A phenylalanine on a β-strand of the target offered its ring to the binder, beside a stretch of backbone available for pairing. The target was the 3-deoxy-D-manno-octulosonate 8-phosphate phosphatase KdsC from Verrucomicrobiota, and the design was a 67-residue minibinder.

Target sequence: MRQRLARVKLLLCDVDGVLTDGRVFMGNGSEFKAFSIQDGLGLRLLQKAGVKLGWISARPSAVTTQRAEDLKVDFLIQDKGSKVVAAEGLRAQLGLGWEEICFVGDDLVDLGLLRRVGLPVVVANGIAEAKALAAWVTQASGGHGAVREVATAILKAQGRWDALVAEFSA

Starting binder: SVRAVYRLVSEVYRAEYGDRLLSVRAERLRDGLYRAYVRYRRGDDIIDEVVYVEVDADGNISANYRS

Co-folded model of the target and the binder:
Amino acid sequence: MRQRLARVKLLLCDVDGVLTDGRVFMGNGSEFKAFSIQDGLGLRLLQKAGVKLGWISARPSAVTTQRAEDLKVDFLIQDKGSKVVAAEGLRAQLGLGWEEICFVGDDLVDLGLLRRVGLPVVVANGIAEAKALAAWVTQASGGHGAVREVATAILKAQGRWDALVAEFSA
Amino acid sequence: SVRAVYRLVSEVYRAEYGDRLLSVRAERLRDGLYRAYVRYRRGDDIIDEVVYVEVDADGNISANYRS
């Protein structure tokens, strides 16, 4: 596990059910999504450590776009296409092997990518079929710190966590 | 409007968390797009969330959730 975490150069996340708890407010063309602030800090710390961030969603959303902009996410893909195709494109663009990619998913649309990445992670609220492919199932649920849990583990395995703790303790 | 978003977000979180809801602050980012910061208590922990709301020019927001 620690060796897989240490190799991560790209963290890919599903959005709904991973960065959120899967609830999507819908009415009259309006939309409402809630995100964890703890996830946000974890993602920014990963970027400072040199890990690239990619968000892949099958559902286009202006609120997801705004959240990604606020966190300066490196890659946002919201097309209806295959998540595997999108991830292969990013992998080729960045010159990465699958062993350097972590993906956090929760549902059926994530299964293809979970089978390919070097570090497949599924959130506590994920479906059983996704969890069966995971190297790791988070303790926290999507939207409630699951991505922060993953980010922290990566930072620890890459030897960056203790310095961050010291920096914030000053 | 910012006030309408503030009330919507407050009502949603109050319905779920009751007296554990500690604060809501809303702001407009651009036409039809808002951001709200929510703080609530869960056991001994203080939880912070950020909510993004998109409202079309003619629409009111209703509190219906989908997964």

Nothing was measured in a laboratory: every structure and outcome was a computed prediction.

That phenylalanine, target F32, lay against binder V51 and V53. Both belonged to the binder's third strand, where D48, V50, Y52 and E54 made backbone hydrogen bonds to target I37, F35, K33 and E31, respectively. The Y52 ring also reached the target helix carrying V63, Q66, R67 and D70. Salt bridges joined binder E16 to target R23 and binder R35 to target D70. This was the first working design, meaning the best so far, on which each new mutant was built.

## Mutant 1

The binder loop edits S62A and R66V left predicted affinity essentially unchanged. Binder A62 gained a backbone hydrogen bond to target G27, while V66, like the arginine before it, only grazed target R23. The added bond brought no clear net benefit, and neither edit was kept.

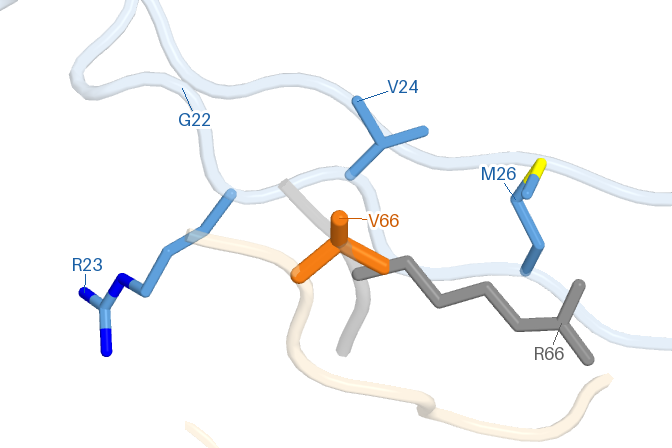
R66V near target G22, R23, V24 and M26, with the old side chain gray, the new one orange and target residues blue. Here and below, any dashes link polar atoms that lie close in one sampled model; the text goes by what most predictions agree on, which may be fewer bonds.

## Mutant 2

With L33H and Y40G in the second strand and E49R and V50I in the third, computed binding went down sharply. Binder L33 had rested on target Q66, and V50 on target F35, I37 and R67. The mutant could not be placed reliably, so no new contacts explained the loss.

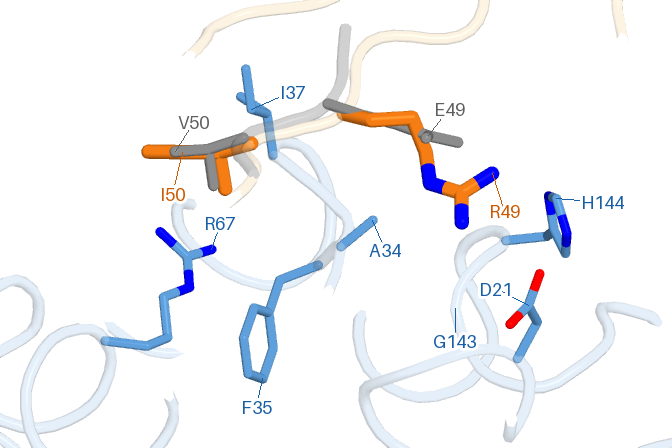
V50I and E49R, with target A34, F35, I37, R67 and H144.

## Mutant 3

E49I and V51Y, both in the third strand, made a much poorer predicted binder. Binder V51 had fitted against target F32 and A34, where tyrosine may have been too bulky. With no dependable model of the complex, however, E49I could not be excluded as the cause.

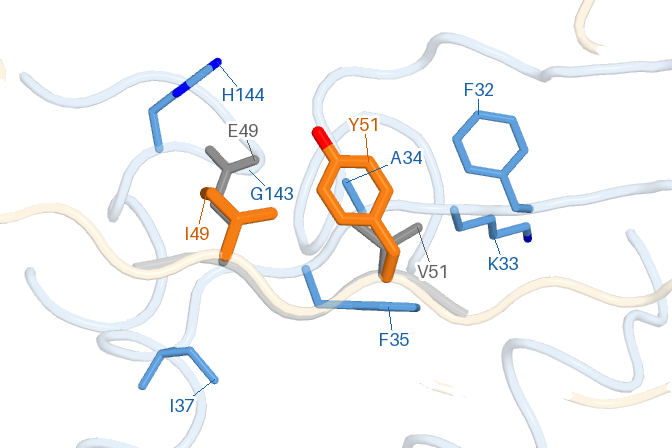
V51Y and E49I beside target F32, A34, F35 and I37.

## Mutant 4

Predicted affinity fell steeply with V51D, Y52E, A63M and R66M, and the binder's position became uncertain. The loop residues at 63 and 66 had made little contact. The strand edits were likelier causes, since they put charges where the binder had covered target F32 and F35, and removing water from a carboxylate is costly.

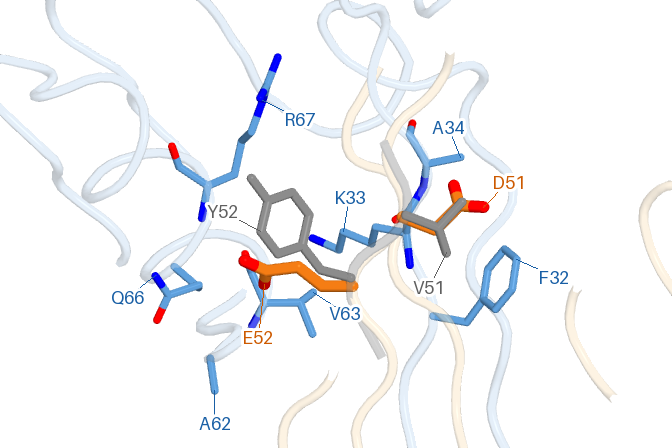
Y52E and V51D, overlaid on the earlier design's pose, near target F32, A34, V63 and Q66.

## Mutant 5

E16A, E49I, V50T and N64A sent computed binding far down, leaving no trustworthy complex. Alanine could not supply the salt bridge from E16, in the binder's helix, to target R23. Threonine added a hydroxyl where binder V50 had met nonpolar target F35 and I37. Either change could have contributed.

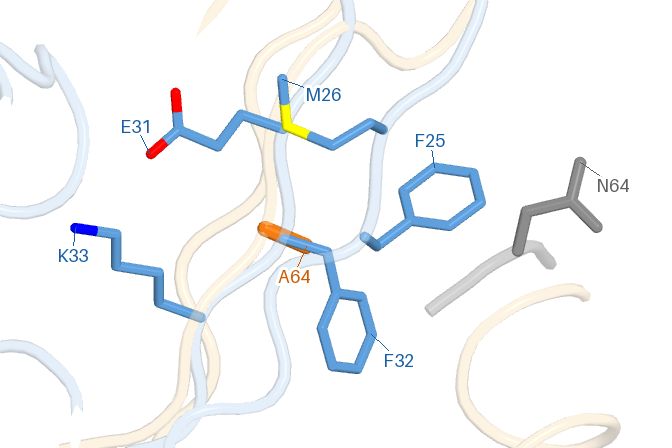
N64A, overlaid on the earlier design's pose, near target F25, M26 and F32.

## Mutant 6

The mutant carrying Y52D and D56Y was a far poorer predicted binder, with no reliable placement. Binder D56 had only brushed the target's N28 loop, whereas Y52 had spanned target F35 and the helix and hydrogen-bonded to target D70. Aspartate lacked that reach and might have been repelled by D70.

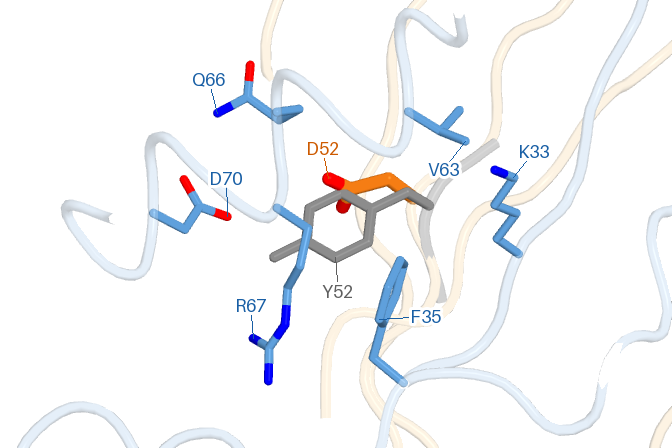
Y52D, overlaid on the earlier design's pose, with target F35, V63, Q66, R67 and D70.

## Mutant 7

After V50W and I61V, predicted affinity fell a long way. Binder W50 kept the backbone bond to target F35 and the contact with I37, but lost valine's packing against target F35 and R67. Binder V61 merely skimmed target S30, so a poor fit of the large indole seemed the likelier explanation.

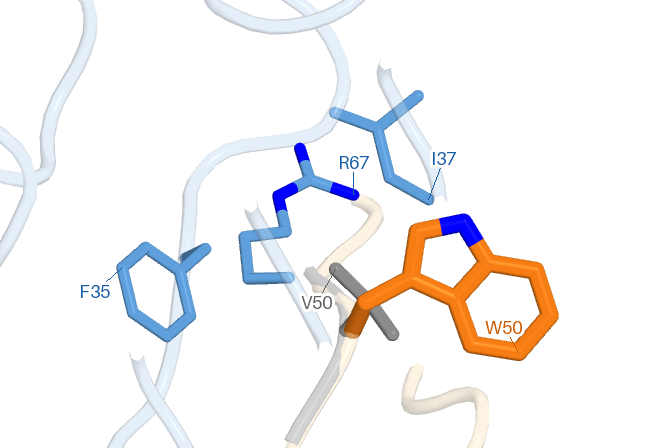
V50W with target F35, I37 and R67.

## Mutant 8

Predicted affinity rose with G32R, E49L, E54L and S62A. Binder L54 preserved the backbone bond to target E31 while removing a negative charge beside it, plausibly relieving repulsion. Binder A62 settled against target G27 and made a backbone hydrogen bond to target S30, while R32 and L49 made only light contact. Elsewhere, binder L8 and Y13 reached target F32, and Y37 lost its packing with target I37. No edit could be credited alone, and all four entered the working design.

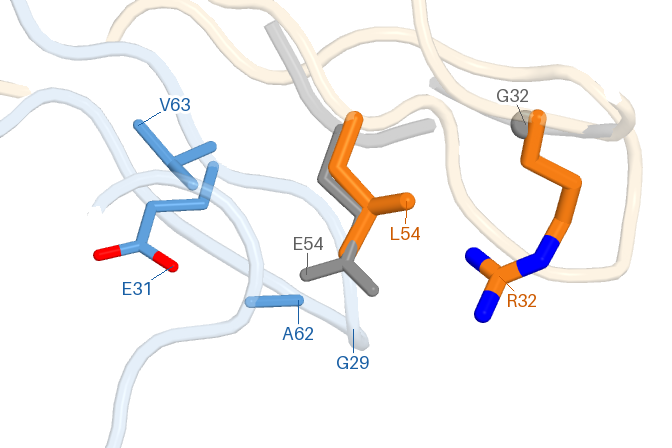
E54L and G32R near target G29, E31, A62 and V63.

## Mutant 9

E16D, I46Y, Y52K and L54Q drove computed binding sharply down. Binder D16 still paired with target R23, Q54 kept its backbone bond, and K52 retained tyrosine's packing partners while forming a salt bridge with target D70. Binder R30 lost a hydrogen bond to target Q66, but the contacts hardly explained so large a drop. A flexible lysine may have filled the site less well than a flat ring.

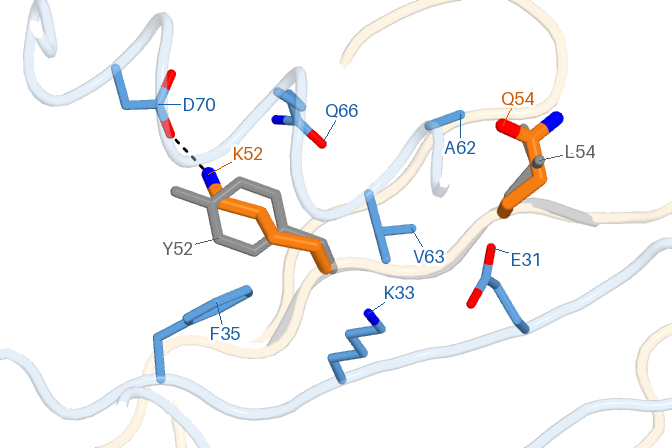
Y52K and L54Q with target E31, F35, V63, Q66 and D70.

## Mutant 10

Combining R30N, D48Y, Y52D and A63M gave a much poorer predicted binder that could not be positioned with confidence. Binder R30 had bonded to target Q66, and D48 to the backbone of target I37. Losing Y52 again accompanied a large fall, though its share remained unknown.

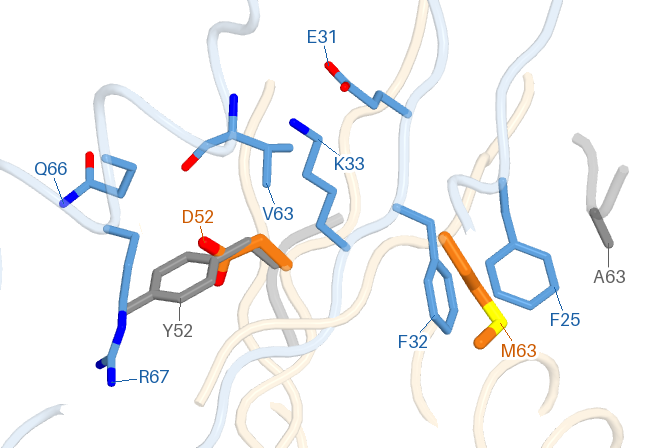
Y52D and A63M, overlaid on the earlier design's pose, near target F25, F32, Q66 and R67.

## Mutant 11

Computed binding went down heavily with Y13W, D58L, A62T and N64I, and no credible complex emerged. Binder Y13 had lain against target F32, binder A62 against target G27, and N64 had paired with the backbone of target M26. Larger or β-branched replacements may have disturbed these close approaches.

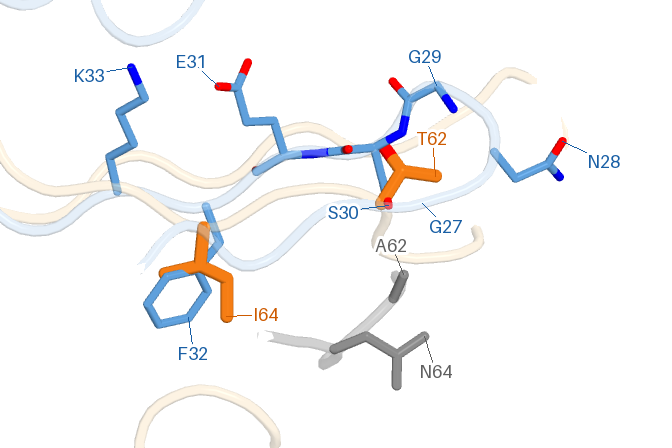
A62T and N64I, overlaid on the earlier design's pose, along target G27 to K33.

## Mutant 12

With L54A and A62V, predicted affinity fell markedly. Binder A54 still bonded to the backbone of target E31. Binder V62 spread onto target F25 and M26 but lacked alanine's bond to target S30. The wider packing may have come at the cost of loop geometry, although shortening L54 could also have mattered.

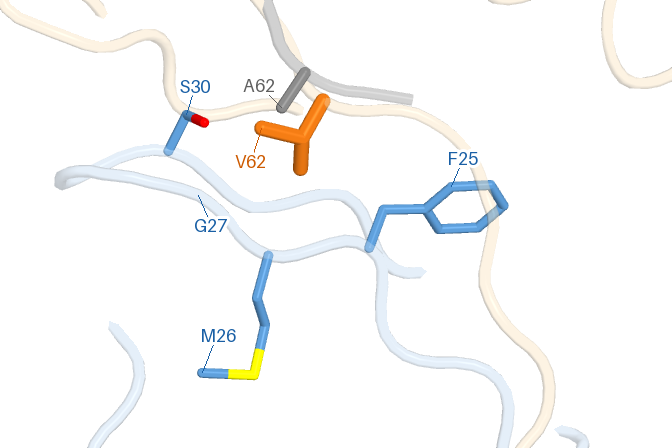
A62V beside target F25, M26, G27 and S30.

## Mutant 13

N64K and Y65E, in the binder's last loop, made a better predicted binder. Their partners stayed the same: K64 bonded to the backbone of target M26, and E65 lay against target R23 and F25. Glutamate plausibly suited the arginine's positive charge. Packing also shifted, with binder Y37 regaining target I37 and A63 reaching target F25, while binder V9 and A62 loosened. Both edits joined the working design.

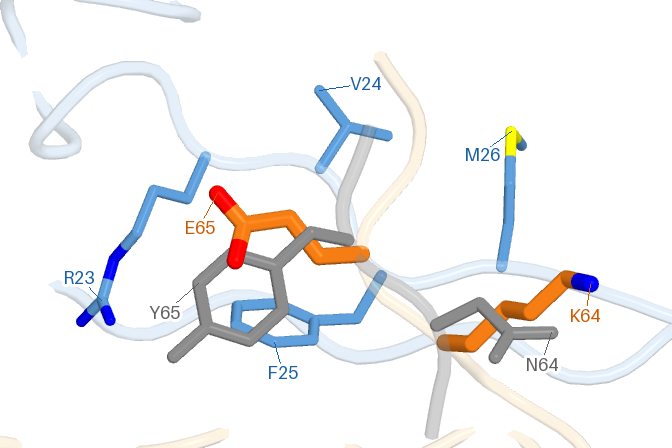
N64K and Y65E along target R23, V24, F25 and M26.

## Mutant 14

D56T, A63H, K64F and R66F brought computed binding down. Both new phenylalanines found target F25, but the backbone bonds from these positions to target M26 and V24 disappeared. Binder H63 lost alanine's contacts, and T56 lost the hydrogen bond to target N28. Aromatic packing apparently did not compensate.

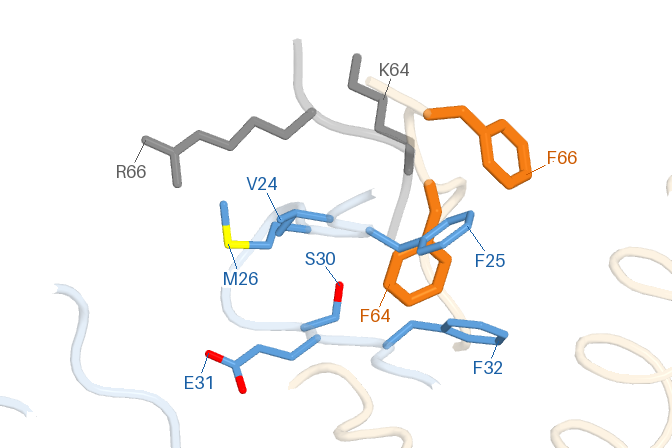
K64F and R66F with target V24, F25, M26 and F32.

## Mutant 15

Computed binding went up with L33W and I61V. In the binder's second strand, L33 had packed only against target Q66, whereas W33 covered target A62, V63 and Q66. Binder V61 stayed peripheral, so the broad indole on the helix was the likelier contributor, though it was not tested alone. Binder L29 and Y52 gave up some helix contact, and L54 gained a backbone bond to target S30. The working design took both edits.

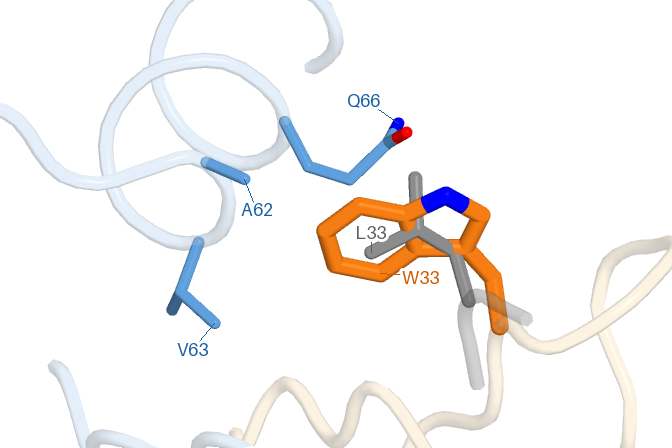
L33W beside target A62, V63 and Q66.

## Mutant 16

R32G and L54A produced a far poorer predicted binder. Binder R32 had scarcely reached target G29. A54 kept its pairing with target E31, but both it and binder A63 lost their backbone bonds to target S30. Together with mutant 12, this suggested that leucine helped seat the strand's end, although glycine might also have loosened its own loop.

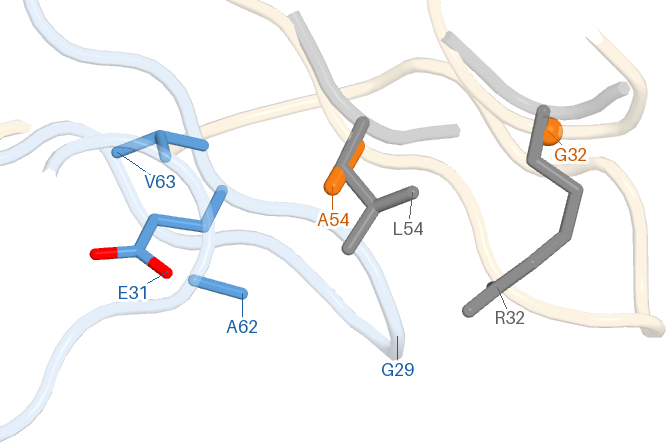
L54A and R32G near target G29, E31, A62 and V63.

## Mutant 17

Predicted affinity fell with E16L and A63V. Binder L16 removed a like charge near target D21, but reduced the salt bridge with target R23 to simple packing. Valine at binder position 63 kept most of alanine's neighbours yet lost the backbone bond to target S30. The lost polar interactions probably outweighed any relief from repulsion.

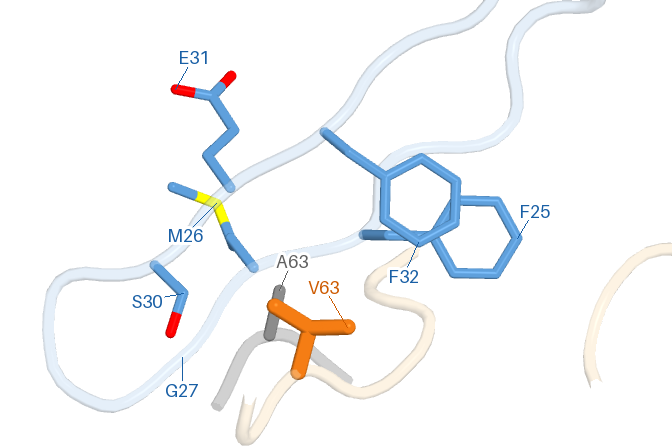
A63V among target F25, M26, S30, E31 and F32.

## Mutant 18

For R32S, R42P, L49Y and E65D, computed binding went far down. Binder Y49 gained a hydrogen bond to target H144, but P42 lost arginine's bond to that residue's backbone. The shorter D65 lacked the salt bridge that E65 had by then formed with target R23. Binder L54, A62 and A63 also lost their bonds to target S30, suggesting a wider shift of the interface.

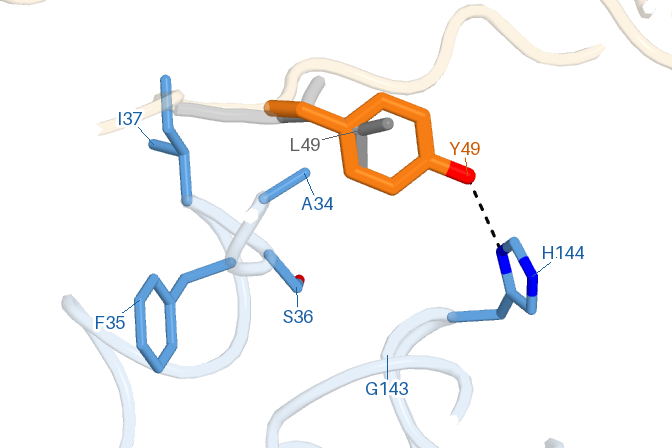
L49Y with target A34, F35, G143 and H144.

## Mutant 19

With D48H and K64Y, predicted affinity fell steeply. Binder H48 stayed paired with target I37 but lost aspartate's hydrogen bonding to target Q38. Binder Y64 gave up the backbone bond to target M26 for a glancing contact with F25. Losses in these separate parts of the interface could both have contributed.

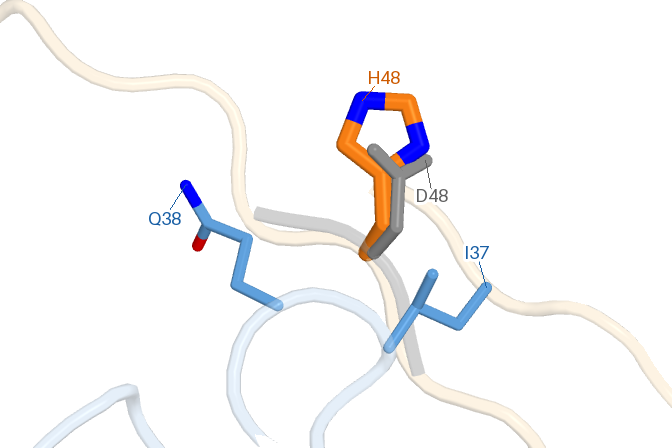
D48H beside target I37 and Q38.

## The resulting design

Mutant 15 was the best overall and a far better predicted binder than the start, with a confidently modelled interface. It carried G32R, L33W, E49L, E54L, I61V, S62A, N64K and Y65E.

Final binder: SVRAVYRLVSEVYRAEYGDRLLSVRAERLRDRWYRAYVRYRRGDDIIDLVVYVLVDADGNVAAKERS

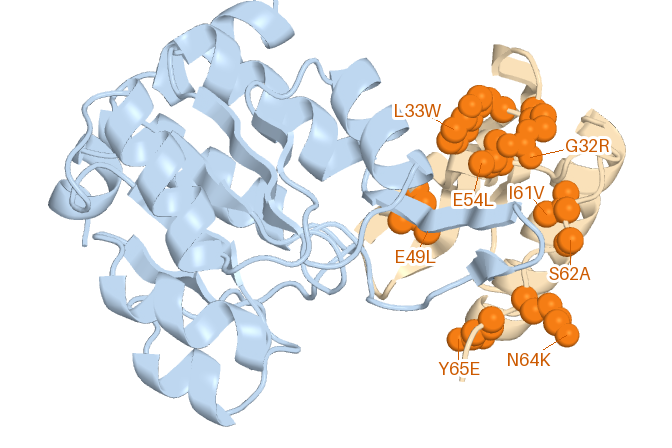
The whole final complex, with the target pale blue, the binder pale orange and side chains that differ from the start as orange spheres.

## What the target wanted

The predictions favored a binder strand, positions 48 to 54, paired along target E31 to I37. They preferred aspartate at 48 to bond with target Q38, compact valines at 50 and 51 against target F35 and F32, and tyrosine at 52 to link target F35 with the helix and D70. Leucine served at 49 and also at 54, where it avoided a negative charge beside target E31. Tryptophan at binder position 33 extended coverage of the helix.

In the binder's last loop, the favored pattern was alanine at 62 and 63, close to target S30, and lysine at 64 and arginine at 66, whose backbones paired with target M26 and V24. Glutamates at binder positions 16 and 65 complemented target R23.

Because edits always came in groups, these preferences remained inferences. The predictions argued against charged replacements for binder Y52, large rings at 50, 51 or 64, anything bulkier than alanine at 63, β-branching at 62, and trimming L54 to alanine. Above all, they disfavored extra side-chain packing that came at the expense of backbone hydrogen bonds.